Editing a nanobody against a Helicobacter HP0268 domain

A tyrosine sits on one strand of our target, an HP0268 domain-containing protein from Helicobacter, with a nanobody's CDR2 loop gathered around it. Every structure and outcome here comes from a prediction model, and nothing is measured.

The target: MKLVLAKNTRKSDAKSVELEDLYHEFSEDKRSIFYFAPTNAHKDMLKAVDFFKEKGHTAYLDEVRVSTDEKDFLYELHII

The starting nanobody: QVQLVESGGGMVQPGGSLRLSCAASGFTLSNYAMSWVRRAPGKGPEWVSTILRVDSFISYADSVKGRFTISRDNAKNTLYLQMNSLKPEDTALYYCATLGSRRRPEPPHWGQGTQVTVSS

The predicted pose of the binder on its target:
């Protein structure tokens, strides 16, 4: 399953990642917080939560604002 | 007690630079998405820039891109806005604020603001 990562710029050409690659970044590179574009389906974000839970981790999914416009958000996945 | 205190405002000529600071106390600034917002005389709030909990995720309003830089010093618990190539249109009261989220929908914390005046 592919998810579209958020970029650190406001460009629409965001990079995609597979869940196994995300797990590698978490486990090997010690990244615990990941941001995803709002174009991902919410159900796919919940599957990402389940993926990390099945591997024995706690995962929190949030929708974080990136401006004062409430419609301007990213998905935030925090894995412990 | 949670507090945000902005400083570094002042009067500057067009083309000048200022660096704004926002000192946080009573909470850890790096646990929050943080923003700069400005309010020009007689106008409503205008979003300027945001930095997320991971510092490489930064966004800017189109009106300030390439001129302003948001940053954060976690050791000093302080947020910054470097403002270059200032224009009269940048004249405003500048606030820093926390941003909410779906899981944390509480109203944002705001400072009292620091005045920036750009005039010849």
């Amino acid at each position: 399953m592919k998810l579209v990562l958020a970029k650190n710029t406001r460009k629409s050409d965001a990079k995609s990642v597979e869940l196994e690659d995300l797990y590698h970044e978490f486990s090997e590179d010690k990244r615990s917080i990941f941001y995803f574009a709002p174009t991902n389906a919410h159900k796919d974000m919940l599957k990402a939560v389940d993926f990390f839970k099945e591997k024995g981790h706690t995962a929190y999914l949030d929708e974080v604002r990136v401006s004062t416009d409430e419609k301007d958000f990213l998905y935030e996945l925090h894995i412990i | 007690q949670v507090q945000l205190v902005e400083s570094g405002g002042g009067m500057v000529q067009p083309g000048g630079s200022l660096r704004l600071s926002c000192a946080a106390s009573g909470f850890t600034l790096s646990n929050y998405a943080m923003s700069w917002v400005r309010r020009a005389p007689g106008k409503g709030p205008e979003w300027v820039s945001t930095i997320l909990r991971v510092d490489s995720f930064i966004s800017y309003a189109d009106s300030v891109k390439g001129r302003f830089t948001i940053s954060r010093d976690n050791a000093k618990n302080t947020l910054y806005l470097q403002m270059n190539s200032l224009k009269p249109e940048d004249t405003a009261l500048y606030y820093c604020a926390t941003l909410g989220s779906r899981r944390r929908p509480e109203p944002p914390h705001w400072g009292q603001g620091t005045q920036v005046t750009v005039s010849s």

Numbering runs sequentially along each chain, with no antibody scheme. Each variant edits the template, the best nanobody so far, and only an improvement replaces it.

How does p.Gly100Val in CDR3 look for binding?

Prediction: Poor; binding deteriorates. Glycine only grazes target Val64 and Arg65, while valine rests against Arg65 and makes a backbone hydrogen bond with it. These added contacts don't explain the decline.

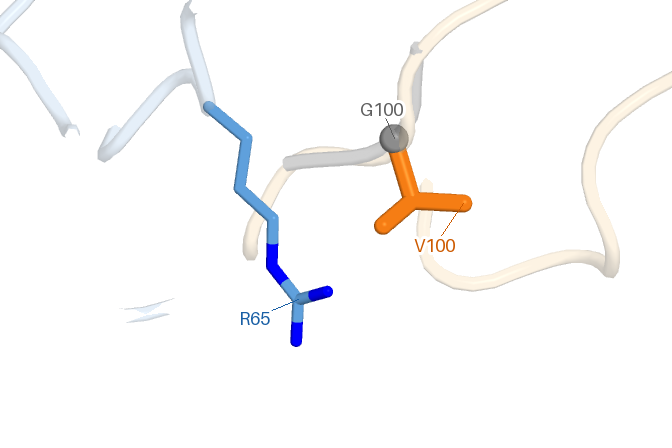
Binder edit p.Gly100Val beside target Arg65, with the old side chain gray, the new one orange and target residues blue. The close-ups each come from a single predicted structure, whose polar contacts are dashed; some don't hold up in repeat predictions, and the text doesn't count them.

If p.Thr50Gln and p.Ser56Gly are made in CDR2, does binding suffer?

Prediction: Yes, severely. Glutamine trades threonine's hydrogen bond to the backbone of target Val66 for one to that of Arg65, and binder Leu52 and Ser59 lose their hold on Val66. Glycine gains hydrogen bonds to target Thr9. Disruption around Val66 is a plausible cause, though the edits come together.

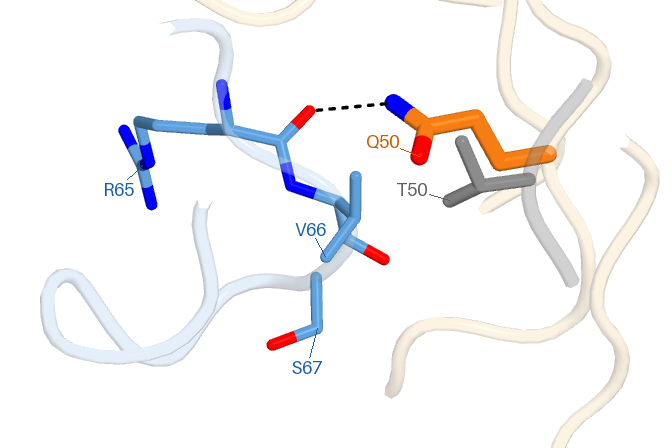
Binder edit p.Thr50Gln with target Arg65, Val66 and Ser67.

Does p.Thr50Leu bring stronger binding than the template's?

Prediction: No, binding weakens. Leucine still touches target Val66 but has no hydroxyl to bond with its backbone, and binder Ser59 loses its bond there too. Hydrophobic contact alone seems a poor substitute.

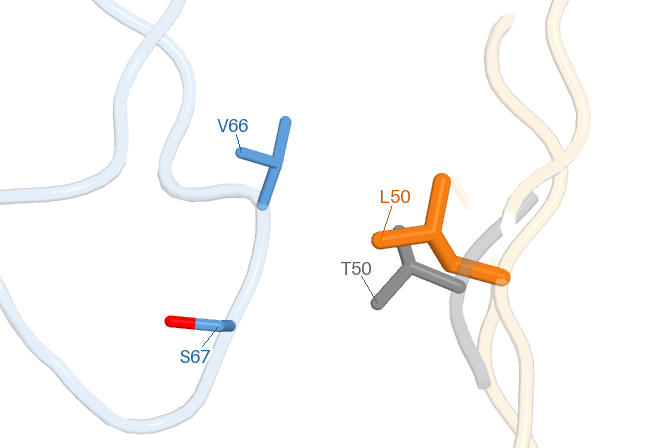
Binder edit p.Thr50Leu with target Val66 and Ser67.

If you try p.Arg102Lys in CDR3, what do you anticipate?

Prediction: Essentially no change. Lysine keeps arginine's salt bridge to target Glu63 and the backbone hydrogen bonds to Asp62 and Glu63, so either positive side chain appears to serve.

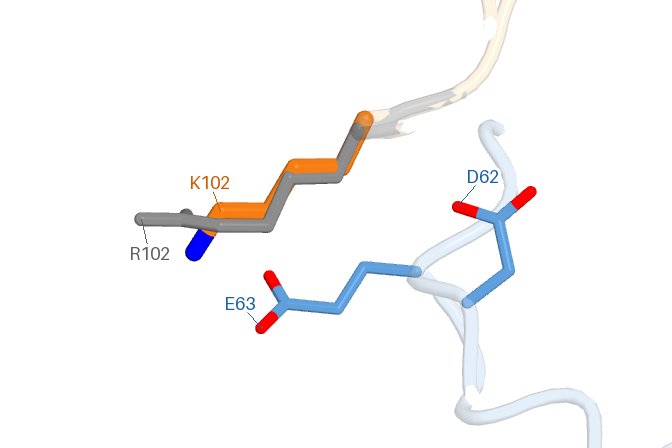
Binder edit p.Arg102Lys with target Asp62 and Glu63.

Good or bad for binding: p.Leu52Phe in CDR2 with p.Ser101His in CDR3?

Prediction: Good, and both edits enter the template. Phenylalanine keeps leucine's contacts with target Tyr35 and Val66 and also reaches Val64 and Leu74. Histidine gives up serine's hydrogen bond to target Asp62 but lies along Asp62, Glu63 and Val64. The rings probably cover the surface better, though neither can take sole credit.

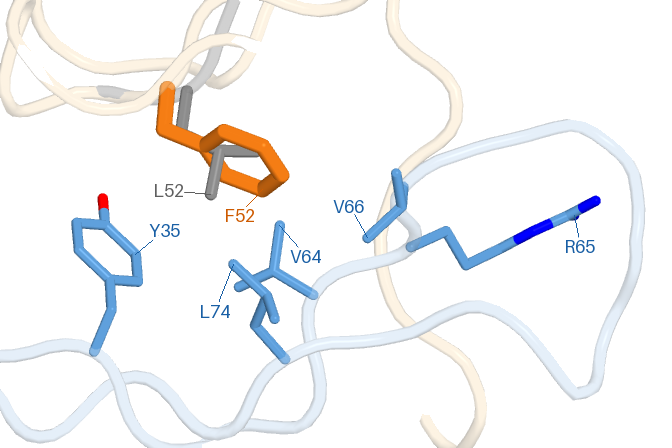
Binder edit p.Leu52Phe with target Tyr35, Val64, Val66 and Leu74.

How does p.Ser56Gly look on its own?

Prediction: Unremarkable, with binding unchanged. Serine makes little contact, whereas glycine's backbone bonds to target Thr9; meanwhile binder Arg53 slips off target Ile33. This points to p.Thr50Gln as the trouble in the earlier pair, although the template now differs.

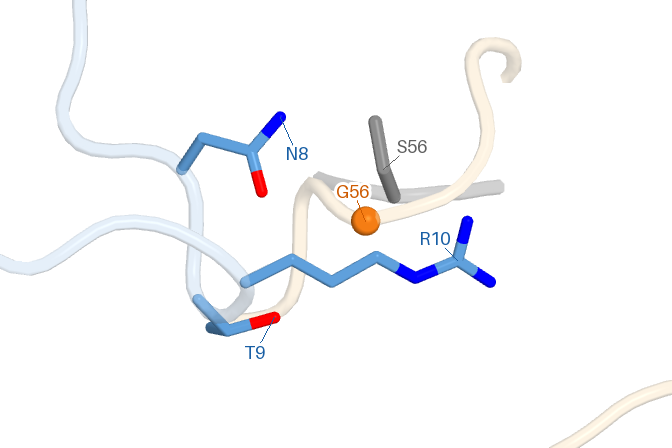
Binder edit p.Ser56Gly with target Asn8, Thr9 and Arg10.

If p.Ser59Tyr is made in CDR2, does binding suffer?

Prediction: No, it improves, and the template takes the edit. Serine by now only brushes target Val66. Tyrosine reaches target Arg10, Val66 and Leu74 and hydrogen-bonds to the backbone of Lys7. A large ring with a polar tip seems to suit this spot.

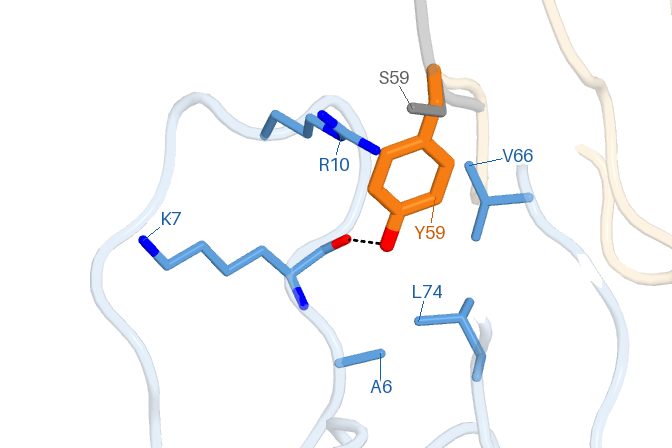
Binder edit p.Ser59Tyr with target Lys7, Arg10, Val66 and Leu74.

Does p.Phe57Leu in CDR2 strengthen binding?

Prediction: No; it roughly matches the template. Leucine keeps the contacts with target Ala6 and Tyr35 but drops Lys7 and Asn8, while other binder residues pick up target Ile33 and Thr68. The ring appears dispensable here.

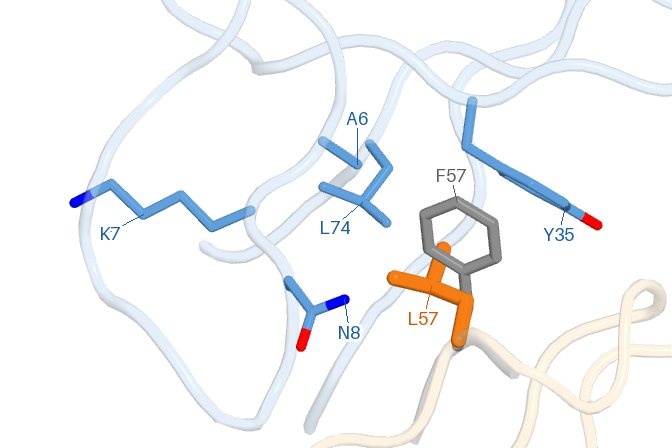
Binder edit p.Phe57Leu with target Ala6, Lys7, Asn8 and Tyr35.

What do you expect from p.Arg53Gly in CDR2 with p.Leu99Phe in CDR3?

Prediction: A steep decline. In the template, the arginine forms a salt bridge with target Glu76 and the leucine leans on target Ser67. The variant cannot be placed reliably, so its contacts are unknown. Removing the charge may matter, but so may the bulkier ring.

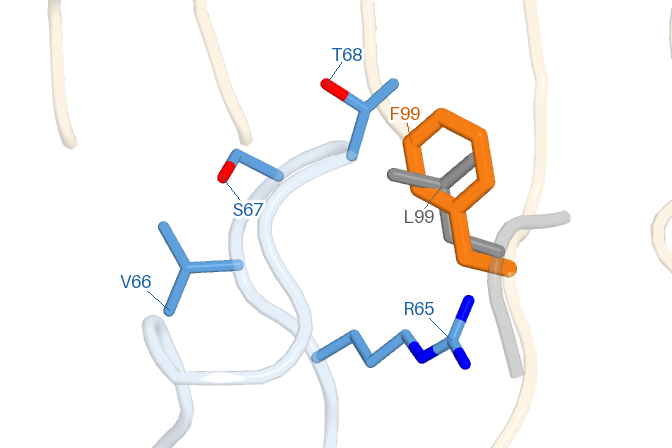
Binder edit p.Leu99Phe with target Arg65, Val66, Ser67 and Thr68.

Good or bad for binding: p.His101Gly with p.Arg104Ser, both in CDR3?

Prediction: Neither. Histidine's packing along target Asp62 to Val64 mostly disappears, and arginine's salt bridge to Asp62 goes, while binder Arg53 regains target Ile33. The lost contacts may contribute little, or be offset.

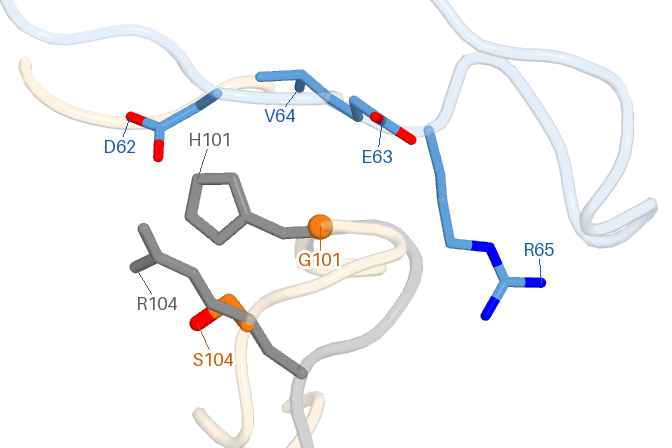
Binder edits p.His101Gly and p.Arg104Ser with target Asp62 through Arg65.

How does p.His101Tyr look for binding?

Prediction: Promising; binding improves, and this becomes the template. Tyrosine covers target Asp62, Glu63 and Val64 as histidine does, and also touches and hydrogen-bonds to Glu76. Its longer reach probably helps, as may packing gained elsewhere on target Arg10, Ile33 and Thr68.

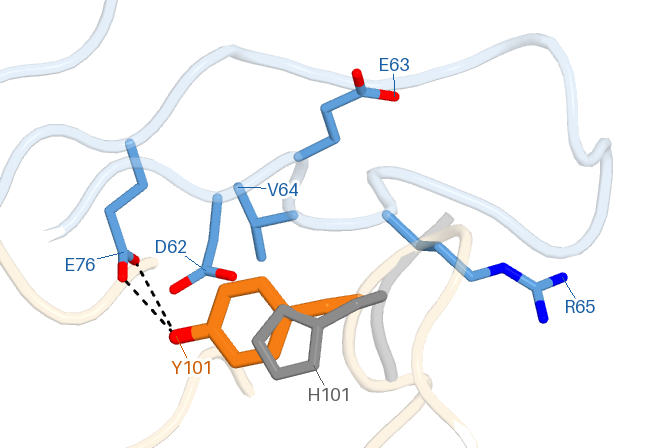
Binder edit p.His101Tyr with target Asp62, Glu63, Val64 and Glu76.

If p.Arg53His is made, does binding suffer?

Prediction: Yes, greatly. Histidine hydrogen-bonds to target Tyr35 but lacks arginine's salt bridge to Glu76 and its contact with Ile33. Shorter and mostly uncharged, it seems unable to do the same job.

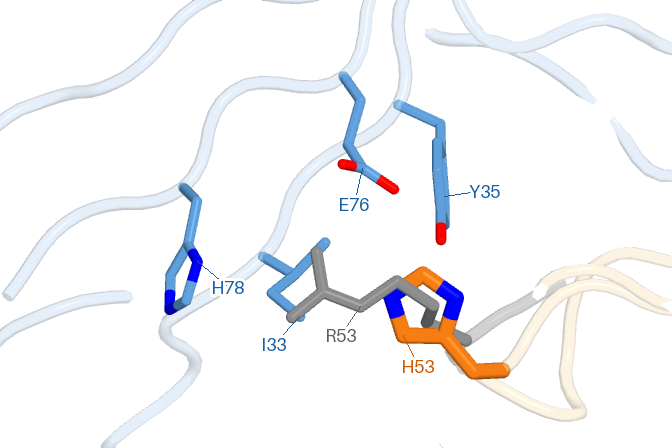
Binder edit p.Arg53His with target Ile33, Tyr35, Glu76 and His78.

Do p.Thr50Leu and p.Phe52Gly together bring stronger binding?

Prediction: No, binding weakens. Leucine again forfeits the hydrogen bond to target Val66, and glycine removes the ring covering target Tyr35, Val64, Val66 and Leu74. Since p.Thr50Leu is unfavorable alone in the starting design, glycine's share is uncertain.

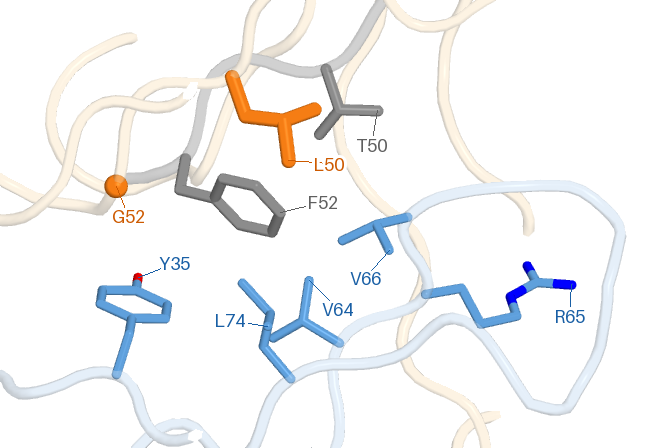
Binder edits p.Phe52Gly and p.Thr50Leu with target Tyr35, Val64, Val66 and Leu74.

If you try p.Tyr59Ser with p.Tyr101Ser, what do you anticipate?

Prediction: A decline. Binder Ser59 gives up nearly all of tyrosine's contact with the target's Lys7 to Arg10 loop, Val66 and Leu74. Binder Ser101 hydrogen-bonds to target Asp62 and Glu63 but no longer reaches Glu76. Those bonds apparently cannot repay the loss of both rings.

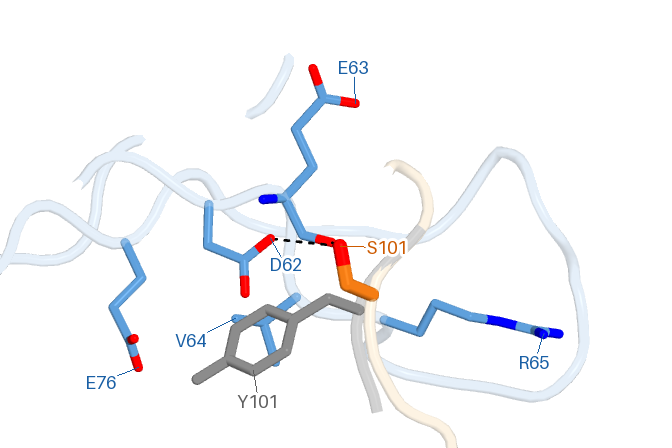
Binder edit p.Tyr101Ser with target Asp62, Glu63, Val64 and Glu76.

Good or bad for binding: p.Arg102His with p.Arg104Glu?

Prediction: Bad. Histidine still hydrogen-bonds to target Glu63 but loses the salt bridge, along with contacts to Arg65, Glu70 and Phe73. Glutamate loses the bridge to target Asp62 and finds no lasting partner. Taking positive charge away from this acidic stretch is the likely cost, though the two effects cannot be separated.

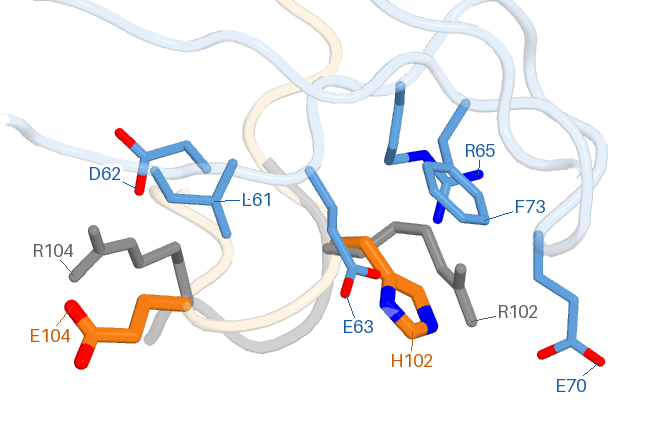
Binder edits p.Arg102His and p.Arg104Glu with target Asp62, Glu63, Glu70 and Phe73.

How does p.Arg53Tyr look for binding?

Prediction: Very poor; binding deteriorates sharply. Tyrosine stays against target Ile33, but the salt bridge to Glu76 and the hydrogen bond to Tyr35 vanish. Every variant lacking this arginine fares far worse, suggesting that its charge and reach matter more than bulk.

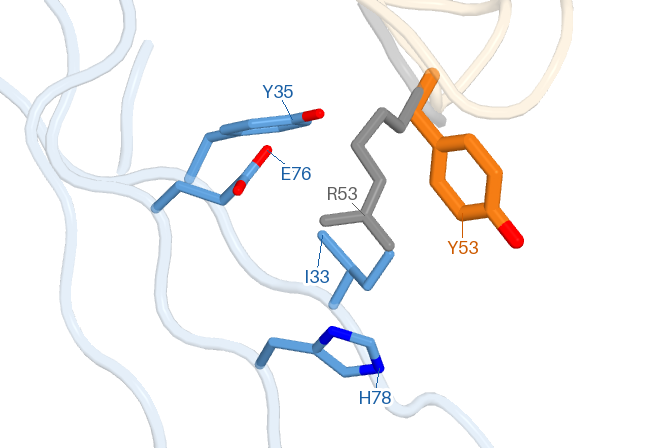
Binder edit p.Arg53Tyr with target Ile33, Tyr35, Glu76 and His78.

If p.Thr50Phe is made, does binding suffer?

Prediction: Yes, by a wide margin. Phenylalanine touches target Val66, but the hydrogen bonds to that residue's backbone from both the threonine and binder framework Trp47 are lost. As with glutamine and leucine, a larger side chain seems to upset a close polar fit.

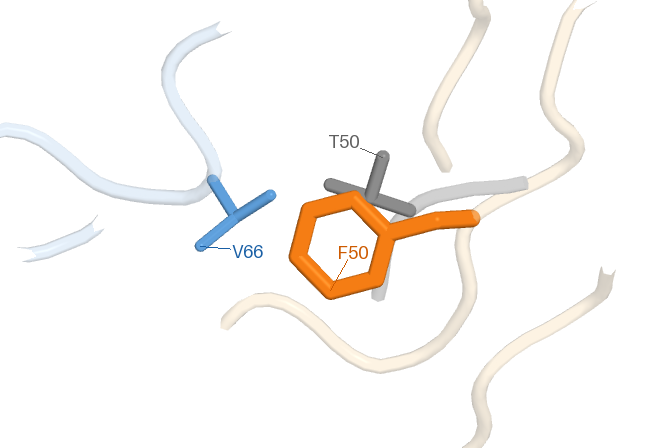
Binder edit p.Thr50Phe with target Val66.

The best design carries p.Leu52Phe, p.Ser59Tyr and p.Ser101Tyr, the last reached by way of histidine. It is predicted to bind far better than the starting nanobody, and its interface is modelled with confidence.

Its sequence: QVQLVESGGGMVQPGGSLRLSCAASGFTLSNYAMSWVRRAPGKGPEWVSTIFRVDSFIYYADSVKGRFTISRDNAKNTLYLQMNSLKPEDTALYYCATLGYRRRPEPPHWGQGTQVTVSS

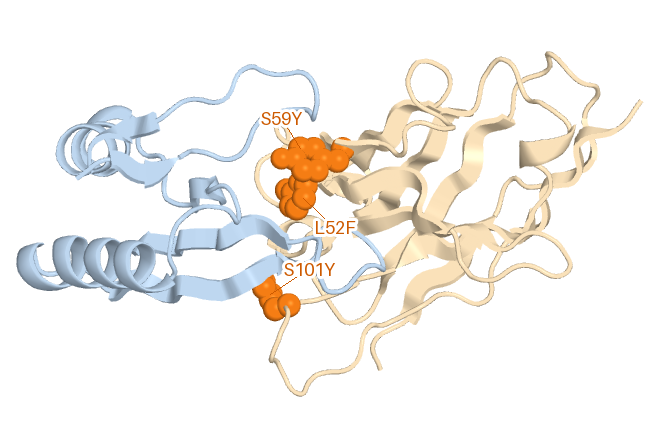
The final complex, with the target pale blue, the binder pale orange and side chains that differ from the start as orange spheres.

Against this target, the predictions favor aromatic side chains that extend the binder's reach. Tyrosine at 59 spans the target's Lys7 to Arg10 loop, Val66 and Leu74, and tyrosine at 101 links target Asp62 through Val64 with Glu76. Phenylalanine at 52 covers the hydrophobic patch beside target Tyr35, though it is never tested alone.

They also favor keeping the binder's polar anchors: small Thr50 for the backbone of target Val66, long, charged Arg53 for target Glu76, and probably a positive residue at 102 for target Glu63. Binder positions 56 and 57 look more forgiving. The changes to avoid are enlarging Thr50, replacing Arg53, putting valine at 100, shrinking both tyrosines, and stripping positive charge from 102 and 104 together.